# Substitutions in a nanobody against a group 1 truncated hemoglobin

Target, a group 1 truncated hemoglobin from Alteromonadales: MQWPALIVLVILLTACSTSTSSSSLYEQIGGSAGTEKLVDAFIQQIGNDELILPYFTDTNVRHFRQGFINHLCDTLDGPCRYEGDNMVQIHTGMRISEADFNRVVDLLINAMNEVGIPQRVQNQILARLTPLRGDIIYL

Starting nanobody (VHH): EVQLVESGGGQVETGGSLRLSCQASGSNVGFSNYAWFRQRPGKEREFVATISSSGSGTTYGSSVKGRFTISRDNAKSTVYLQMNSLKPEDTAVYYCYAFNLTDNSWGQGTQVTVSS

Computed backbone of the complex, before any changes:
């Protein structure tokens, strides 16, 4: 009589312990703190880049920093919702070339390396960002 | 916010040298990246050189590489641009620029004139 009750309890305990789901990309880069570190490293990469820095000389850096943190959080399945201008609205009139875009991607990769994001995770992040290319170049 | 004041501009003959200084003050001075930009007559402002907050990362525009050197003295909160082998096409207003995680700032500029 007590044997069936113990089996049910063990099953319930194992069911509870198996409810954990895989972490989002946002959690894999360290959540809020890790996203801020990545964005800060990316901003430093921009600040030292001959090709890309000229695009940012009249940018409100604090606004850009917060917007990109929110954008990454949303894009990487974090708890944020990006409600800023879409990529077309931001980049219209900037006339960003394919070479400029590729350079920005290189700067982001350098930032991901600097903050210690594993290559597998970097590739997944880039895959999430790749569809934005057409909303950015030659506008 | 960082405030920037350039100095050291003037007139110099072709082949000469000049050293520009940029005095930085305010908050985050030590944590800023600094750059020099210039605006030649009738042209848009263009990149000249940048130096990282640590002082170890430097980058130069292709037209000045090998002739110009950017440096910083953090104890004096000063950024320098050493300009050697000057050409008439280096005639411009030179601007100091600061960039960090919270803001960016421009100096008022200093005129450099390279005579033939």
């Amino acid at each position: 009589m007590q044997w069936p009750a113990l089996i049910v309890l063990v099953i319930l305990l194992t069911a509870c312990s198996t409810s954990t789901s895989s972490s989002s990309l946002y959690e894999q880069i360290g959540g809020s703190a890790g996203t801020e570190k990545l964005v800060d490293a990316f901003i430093q990469q921009i600040g030292n880049d001959e090709l890309i820095l000229p695009y940012f000389t009249d940018t409100n850096v604090r606004h850009f920093r917060q917007g990109f943190i929110n954008h990454l959080c949303d894009t990487l399945d974090g708890p944020c919702r990006y409600e800023g201008d879409n990529m077309v609205q931001i980049h219209t009139g900037m006339r960003i070339s394919e070479a400029d875009f590729n350079r920005v991607v290189d700067l982001l990769i350098n930032a991901m390396n600097e903050v210690g994001i594993p290559q597998r995770v970097q590739n997944q992040i880039l895959a999430r960002l790749t569809p934005l290319r057409g909303d950015i170049i030659y506008l | 916010e960082v405030q920037l004041v350039e100095s050291g501009g003037g007139q110099v003959e072709t082949g000469g040298s000049l050293r520009l200084s940029c005095q930085a003050s305010g908050s985050n001075v030590g944590f800023s990246n600094y750059a020099w930009f210039r605006q030649r007559p009738g042209k848009e402002r263009e990149f000249v050189a940048t130096i990282s907050s640590s002082g170890s990362g430097t980058t130069y525009g292709s037209s000045v590489k090998g002739r110009f050197t950017i440096s910083r003295d953090n104890a004096k909160s000063t950024v320098y641009l050493q300009m050697n082998s000057l050409k008439p096409e280096d005639t411009a207003v030179y601007y100091c620029y600061a960039f960090n995680l919270t803001d960016n700032s421009w100096g008022q500029g200093t005129q450099v004139t390279v005579s033939s």

The site spanned target residues D40 to R65, mostly helical, with loops at D49–E50 and D58–T59. It mixed hydrophobic side chains (I43, L53, F56, V61) with polar and charged ones. Numbering is sequential along each chain, not by an antibody scheme.

All structures and binding changes were computed, and none was measured at the bench. Each variant was compared with the baseline, the best design up to that point.

## 1. F99V+N100S+T102D+N104E

This variant was predicted to bind far more loosely than the baseline and gave no reliable pose. In CDR3, F99 had rested on target I43, G47 and V61, and N104 had hydrogen-bonded to the backbone of target F56, T57 and T59. Valine is shorter and glutamate lacks an amide donor, but neither effect was isolated.

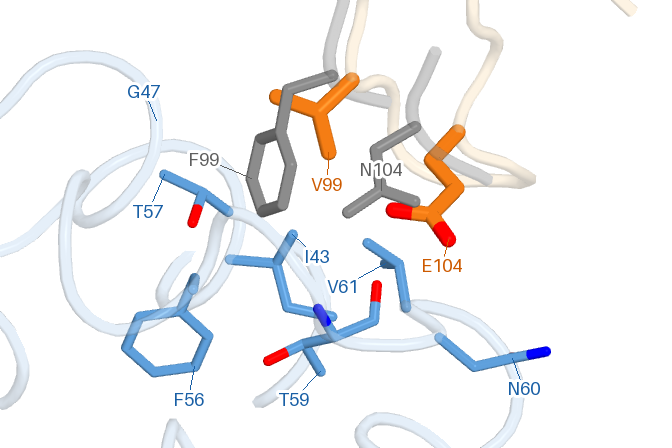
F99V and N104E near target I43, T57 and V61, with old side chains gray, new ones orange and target residues blue. Throughout, dashed lines are the polar contacts of just the one model drawn; the text follows the consensus of the predictions, so the two can differ.

## 2. D103R

With D103R, predicted binding dropped sharply, and the complex could not be modelled confidently. CDR3 residue D103 had only grazed target V61, so its contacts did not explain the cost of reversing the charge.

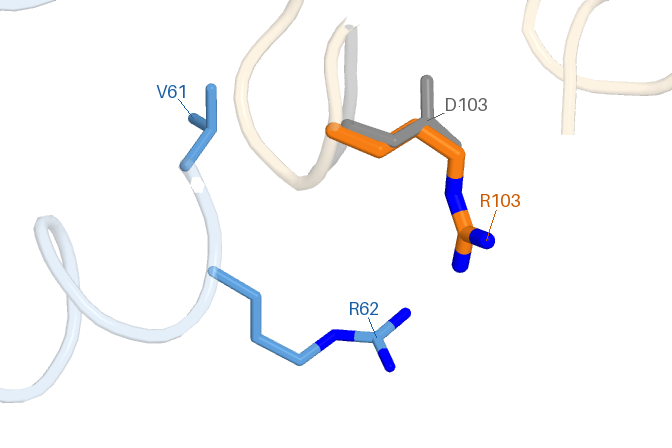
D103R with target V61 and R62.

## 3. I51Q+Y97S

Expected engagement was severely impaired, with no dependable pose. I51 in CDR2 had hardly reached target N48, whereas Y97 in CDR3 had lain against target L53 and T57. Losing that ring was a plausible cause, though not tested alone.

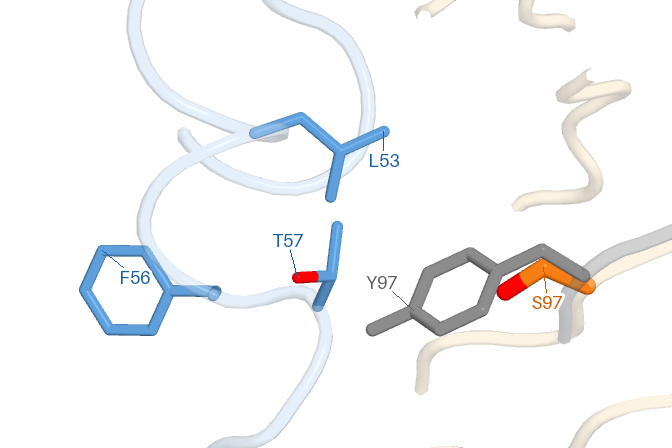
Y97S with target L53, F56 and T57.

## 4. N33D+F99Y

The pair was modelled as strongly affinity-reducing, and its placement was uncertain. N33 in CDR1 had hydrogen-bonded to target Q44, and aspartate cannot donate as asparagine does. Tyrosine also added a hydroxyl where F99 had met largely nonpolar surface. Either could have mattered.

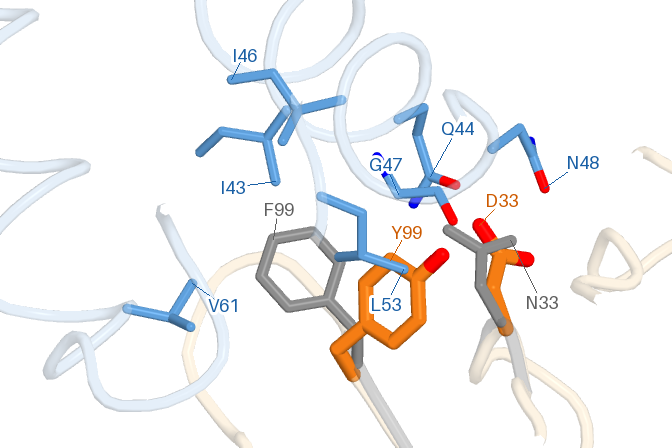
N33D and F99Y laid onto the earlier pose, near target I43, Q44 and G47.

## 5. N33Y+Y97V+L101Q+D103L

The variant fell far short of the baseline in prediction and yielded no trustworthy pose. It altered three contacting side chains together: N33 at target Q44, Y97 at target L53 and T57, and L101 at target D40 and I43. Their costs could not be separated.

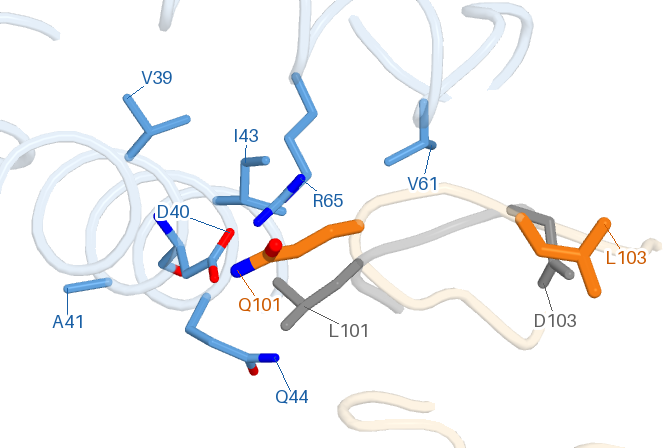
L101Q and D103L laid onto the earlier pose, near target D40, I43 and V61.

## 6. L101P

Predicted affinity was gained, and L101P entered the baseline. Proline kept leucine's packing on target D40 and I43. In CDR1, the F31 backbone gained a hydrogen bond to target Q44, while N33 now bonded to the Q44 backbone and packed against target G47.

Binder S52 and N104 lost hydrogen bonds to target N48 and F56, respectively, and T102 eased off target R62. Proline restricts the backbone, so it may have settled CDR3 into a better overall fit.

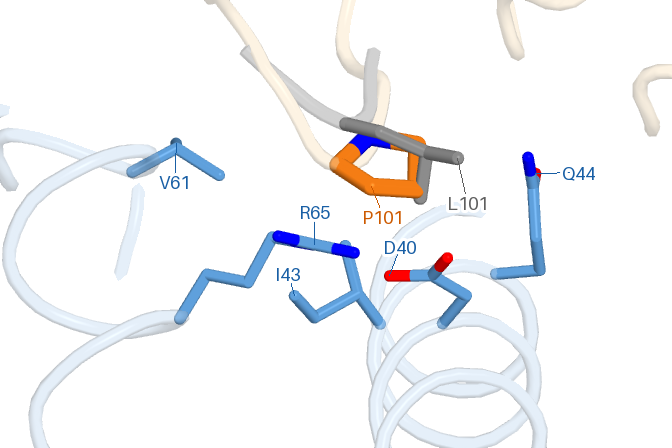
L101P with target D40, I43 and Q44.

## 7. N33R+N100G

Binding was predicted to be much looser, with no credible pose. Arginine may have been too long for the place N33 held against target Q44 and G47. N100 had little contact, but glycine there could have loosened CDR3.

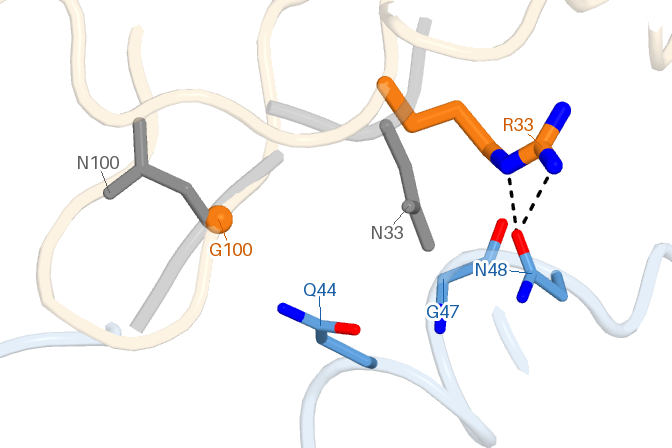
N33R+N100G, with target Q44, G47 and N48.

## 8. D103R

On the baseline containing P101, D103R lowered predicted binding. A pose was obtained this time, and arginine merely brushed target V61, as aspartate had. The contacts again offered no explanation.

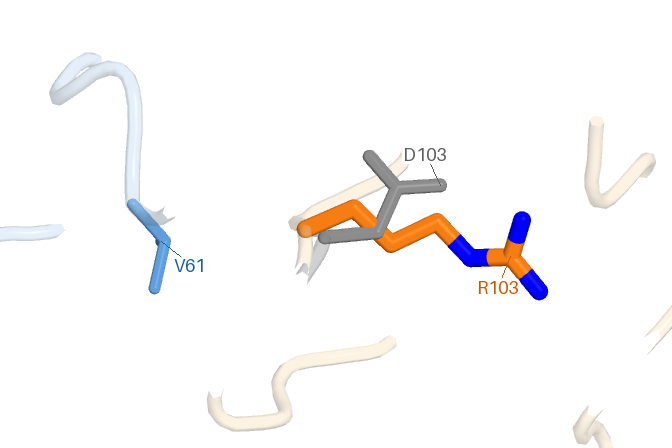
D103R with target V61.

## 9. A35V

Expected engagement was preserved, and the baseline kept A35. Valine turned a marginal CDR1 contact with target L53 into real packing, but the extra hydrophobic contact brought no evident benefit.

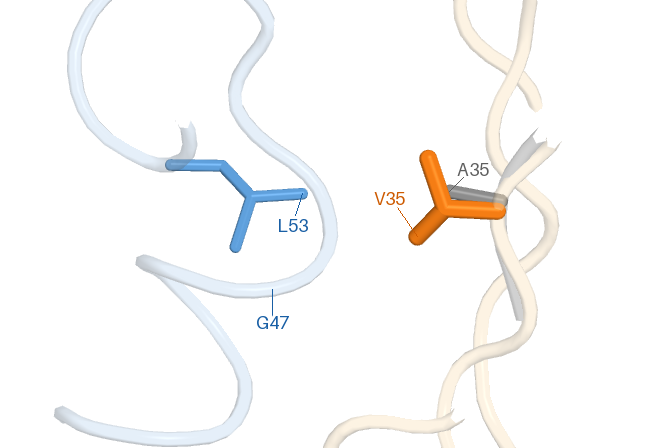
A35V with target G47 and L53.

## 10. S32D+S52N+F99L+D103R

This set was modelled as affinity-enhancing, and all four substitutions were carried forward. L99 kept target I43, F56 and V61 but gave up I46, G47 and L53, which F99 had reached in the baseline. D32 had no steady contact, and N52 and R103 stayed peripheral. Binder F31 lost its bond to target Q44, and P101 its packing on target I43.

The contacts did not explain the gain. D103R, unfavorable twice alone, was at least tolerated in this company.

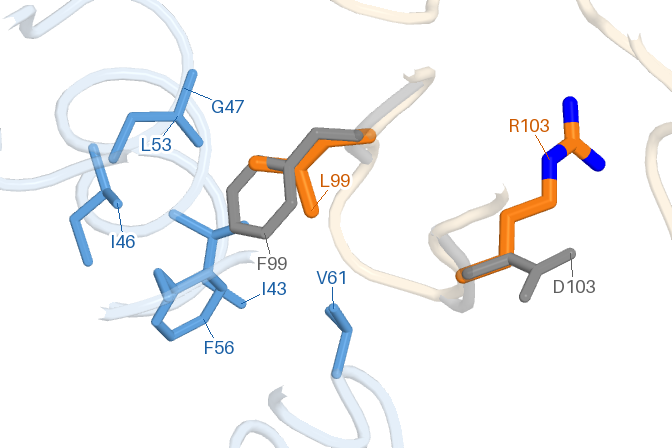
F99L and D103R with target I43, F56 and V61.

## 11. T102D

The variant was predicted to perform like the baseline and was not kept. Threonine had skimmed target V61 and R62. D102 hydrogen-bonded to R62 through its own backbone, with no salt bridge despite the complementary charge.

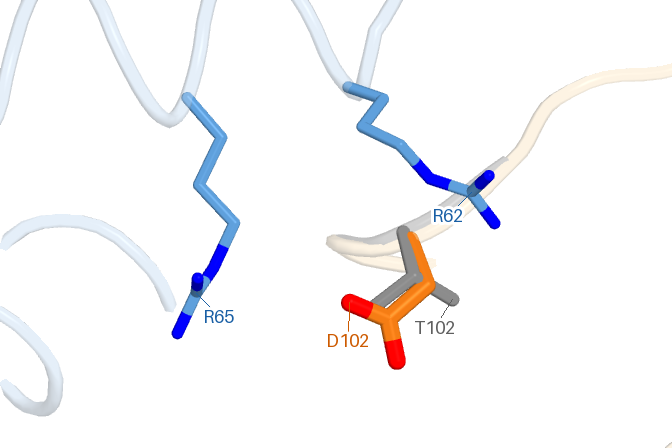
T102D with target R62 and R65.

## 12. N52F

Predicted affinity was lost. N52 in CDR2 had scarcely touched target N48, while phenylalanine packed on both Q44 and N48, and binder F47 gained target L53. Covering two polar amides with a ring that cannot hydrogen-bond may have cost more than the packing returned.

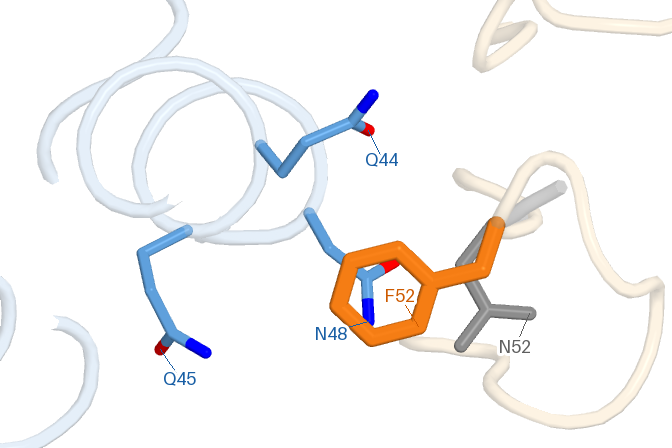
N52F with target Q44, Q45 and N48.

## 13. G30N+N100S

The variant was predicted to bind more tightly and became the baseline. Position 30 in CDR1 stayed off the target, and S100, like N100, only grazed target I43 and V61. However, binder D32 now packed against target Q44 and hydrogen-bonded to it. This suggested an indirect effect on loop shape from one or both substitutions.

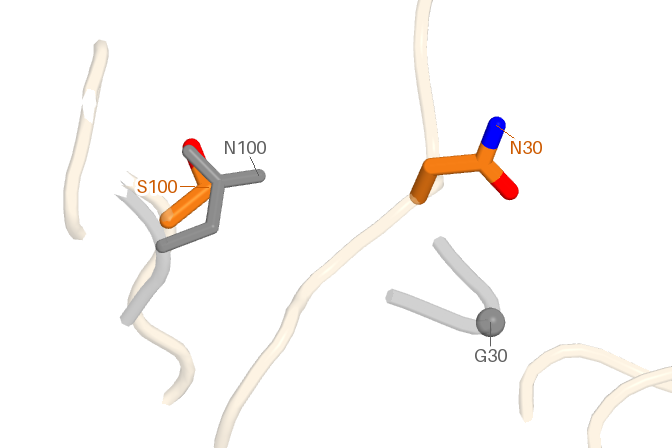
G30N and N100S, with no target residue close enough to be drawn.

## 14. N33S+Y97T

Computed binding fell steeply, leaving no reliable pose. Both side chains remained able to hydrogen-bond but were smaller. Serine may not have reached the target Q44 backbone, nor threonine covered target L53 and T57 as tyrosine had.

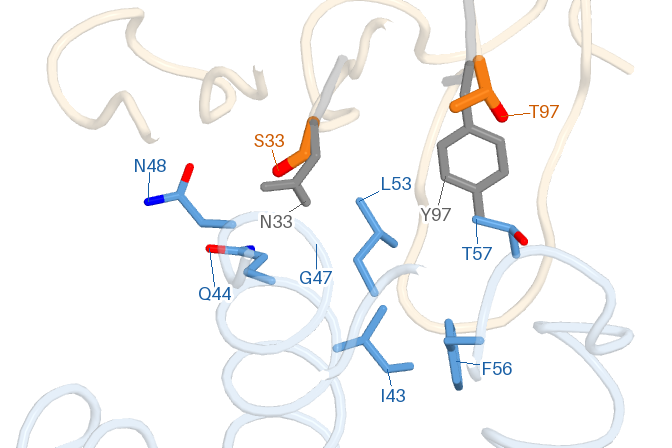
N33S and Y97T laid onto the earlier pose, near target Q44, L53 and T57.

## 15. N33L+I51K+L99R+T102V

Expected engagement was badly impaired, and the pose was unresolved. Leucine removed the amide with which N33 had bonded to target Q44. Arginine put a charge where L99 had met hydrophobic target I43, F56 and V61. Both were plausible liabilities, neither isolated.

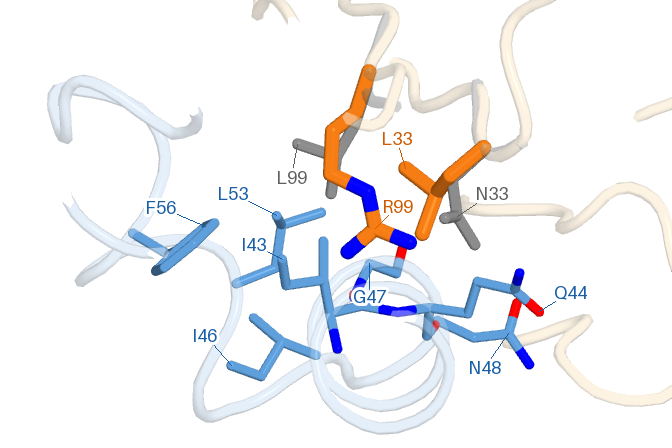
N33L and L99R laid onto the earlier pose, near target I43, Q44 and F56.

## 16. A35G+T50D+I51R+L99W

The combination was modelled as heavily affinity-reducing, without a convincing pose. T50 in CDR2 had bonded to the target G47 backbone and packed on target N48. Aspartate lacks its hydroxyl donor, and tryptophan may have overfilled position 99, though the other substitutions could also have contributed.

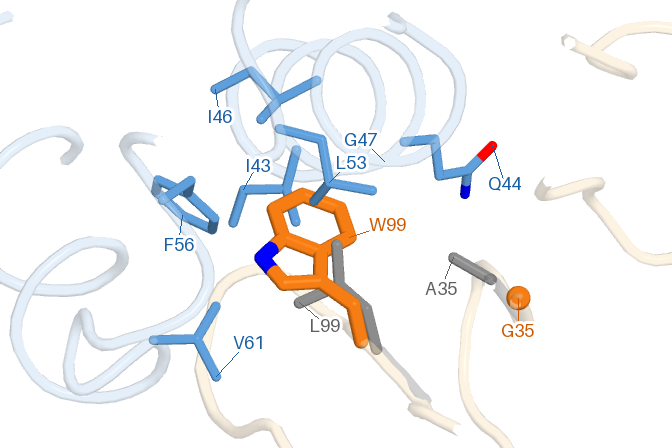
A35G and L99W laid onto the earlier pose, near target I43, L53 and F56.

## 17. D32S+N33F+I51G+R103M

The variant greatly underperformed the baseline in prediction. F33 packed on target Q44, G47 and N48, but the hydrogen bonds from positions 32 and 33 to Q44 were both gone. G51 had no steady contact, M103 stayed marginal, and Y97 lost target L53. The added packing apparently did not compensate.

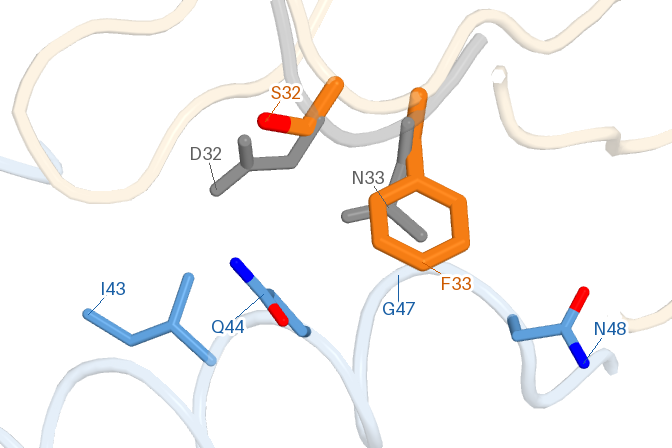
D32S and N33F with target Q44, G47 and N48.

## 18. I51P+Y97F

Much of the predicted affinity was lost. F97 still packed on target L53 and T57, but binder D32 left target Q44 and T50 lost its bond to target G47. Proline may have distorted the strand beside T50, although a role for the missing tyrosine hydroxyl could not be excluded.

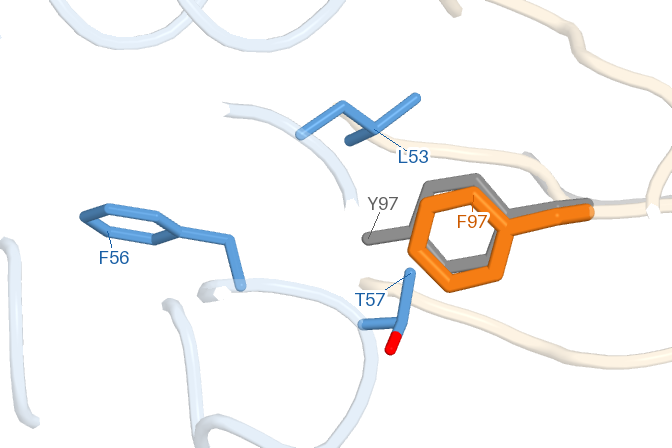
Y97F with target L53, F56 and T57.

## The best design and what the target wants

The best design was variant 13, carrying G30N+S32D+S52N+F99L+N100S+L101P+D103R. It was predicted to bind far better than the start, with a confidently modelled interface.

Final sequence: EVQLVESGGGQVETGGSLRLSCQASGSNVNFDNYAWFRQRPGKEREFVATINSSGSGTTYGSSVKGRFTISRDNAKSTVYLQMNSLKPEDTAVYYCYALSPTRNSWGQGTQVTVSS

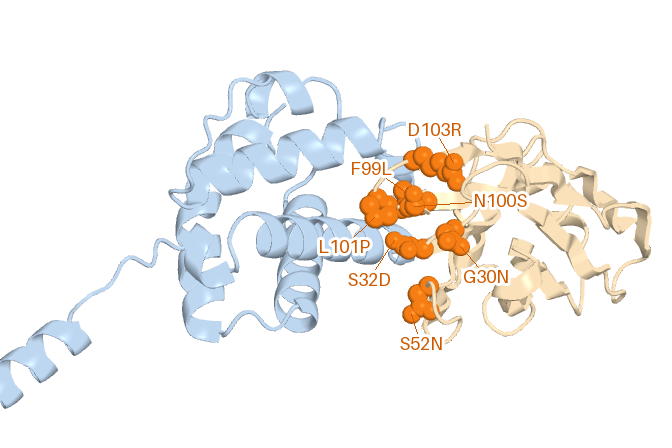
The final complex, with the target pale blue, the binder pale orange and side chains changed from the start as orange spheres.

The predictions favored compact polar side chains along target Q44, G47 and N48, supplied by binder D32, N33, T50 and T59. They favored hydrophobic cover beside these: binder L99 on target I43, F56 and V61, and the rings of F37, Y97 and W106 over the target L53–T57 stretch.

Binder P101, against target D40, was the only substitution that improved the prediction alone. Binder N104 bonded to the backbone of target T57 and T59, while in the framework R45 formed a salt bridge with target D58 and F47 packed on target E50.

The predictions disfavored aromatic bulk at binder position 52, and extra contact at 35 or 102 earned nothing. Every variant that altered N33, I51 or Y97, or put valine, tyrosine, arginine or tryptophan at 99, fared far worse, though always with other substitutions present. Overall, the models favored preserving the hydrogen bonds around target Q44 and G47 over simply adding packing.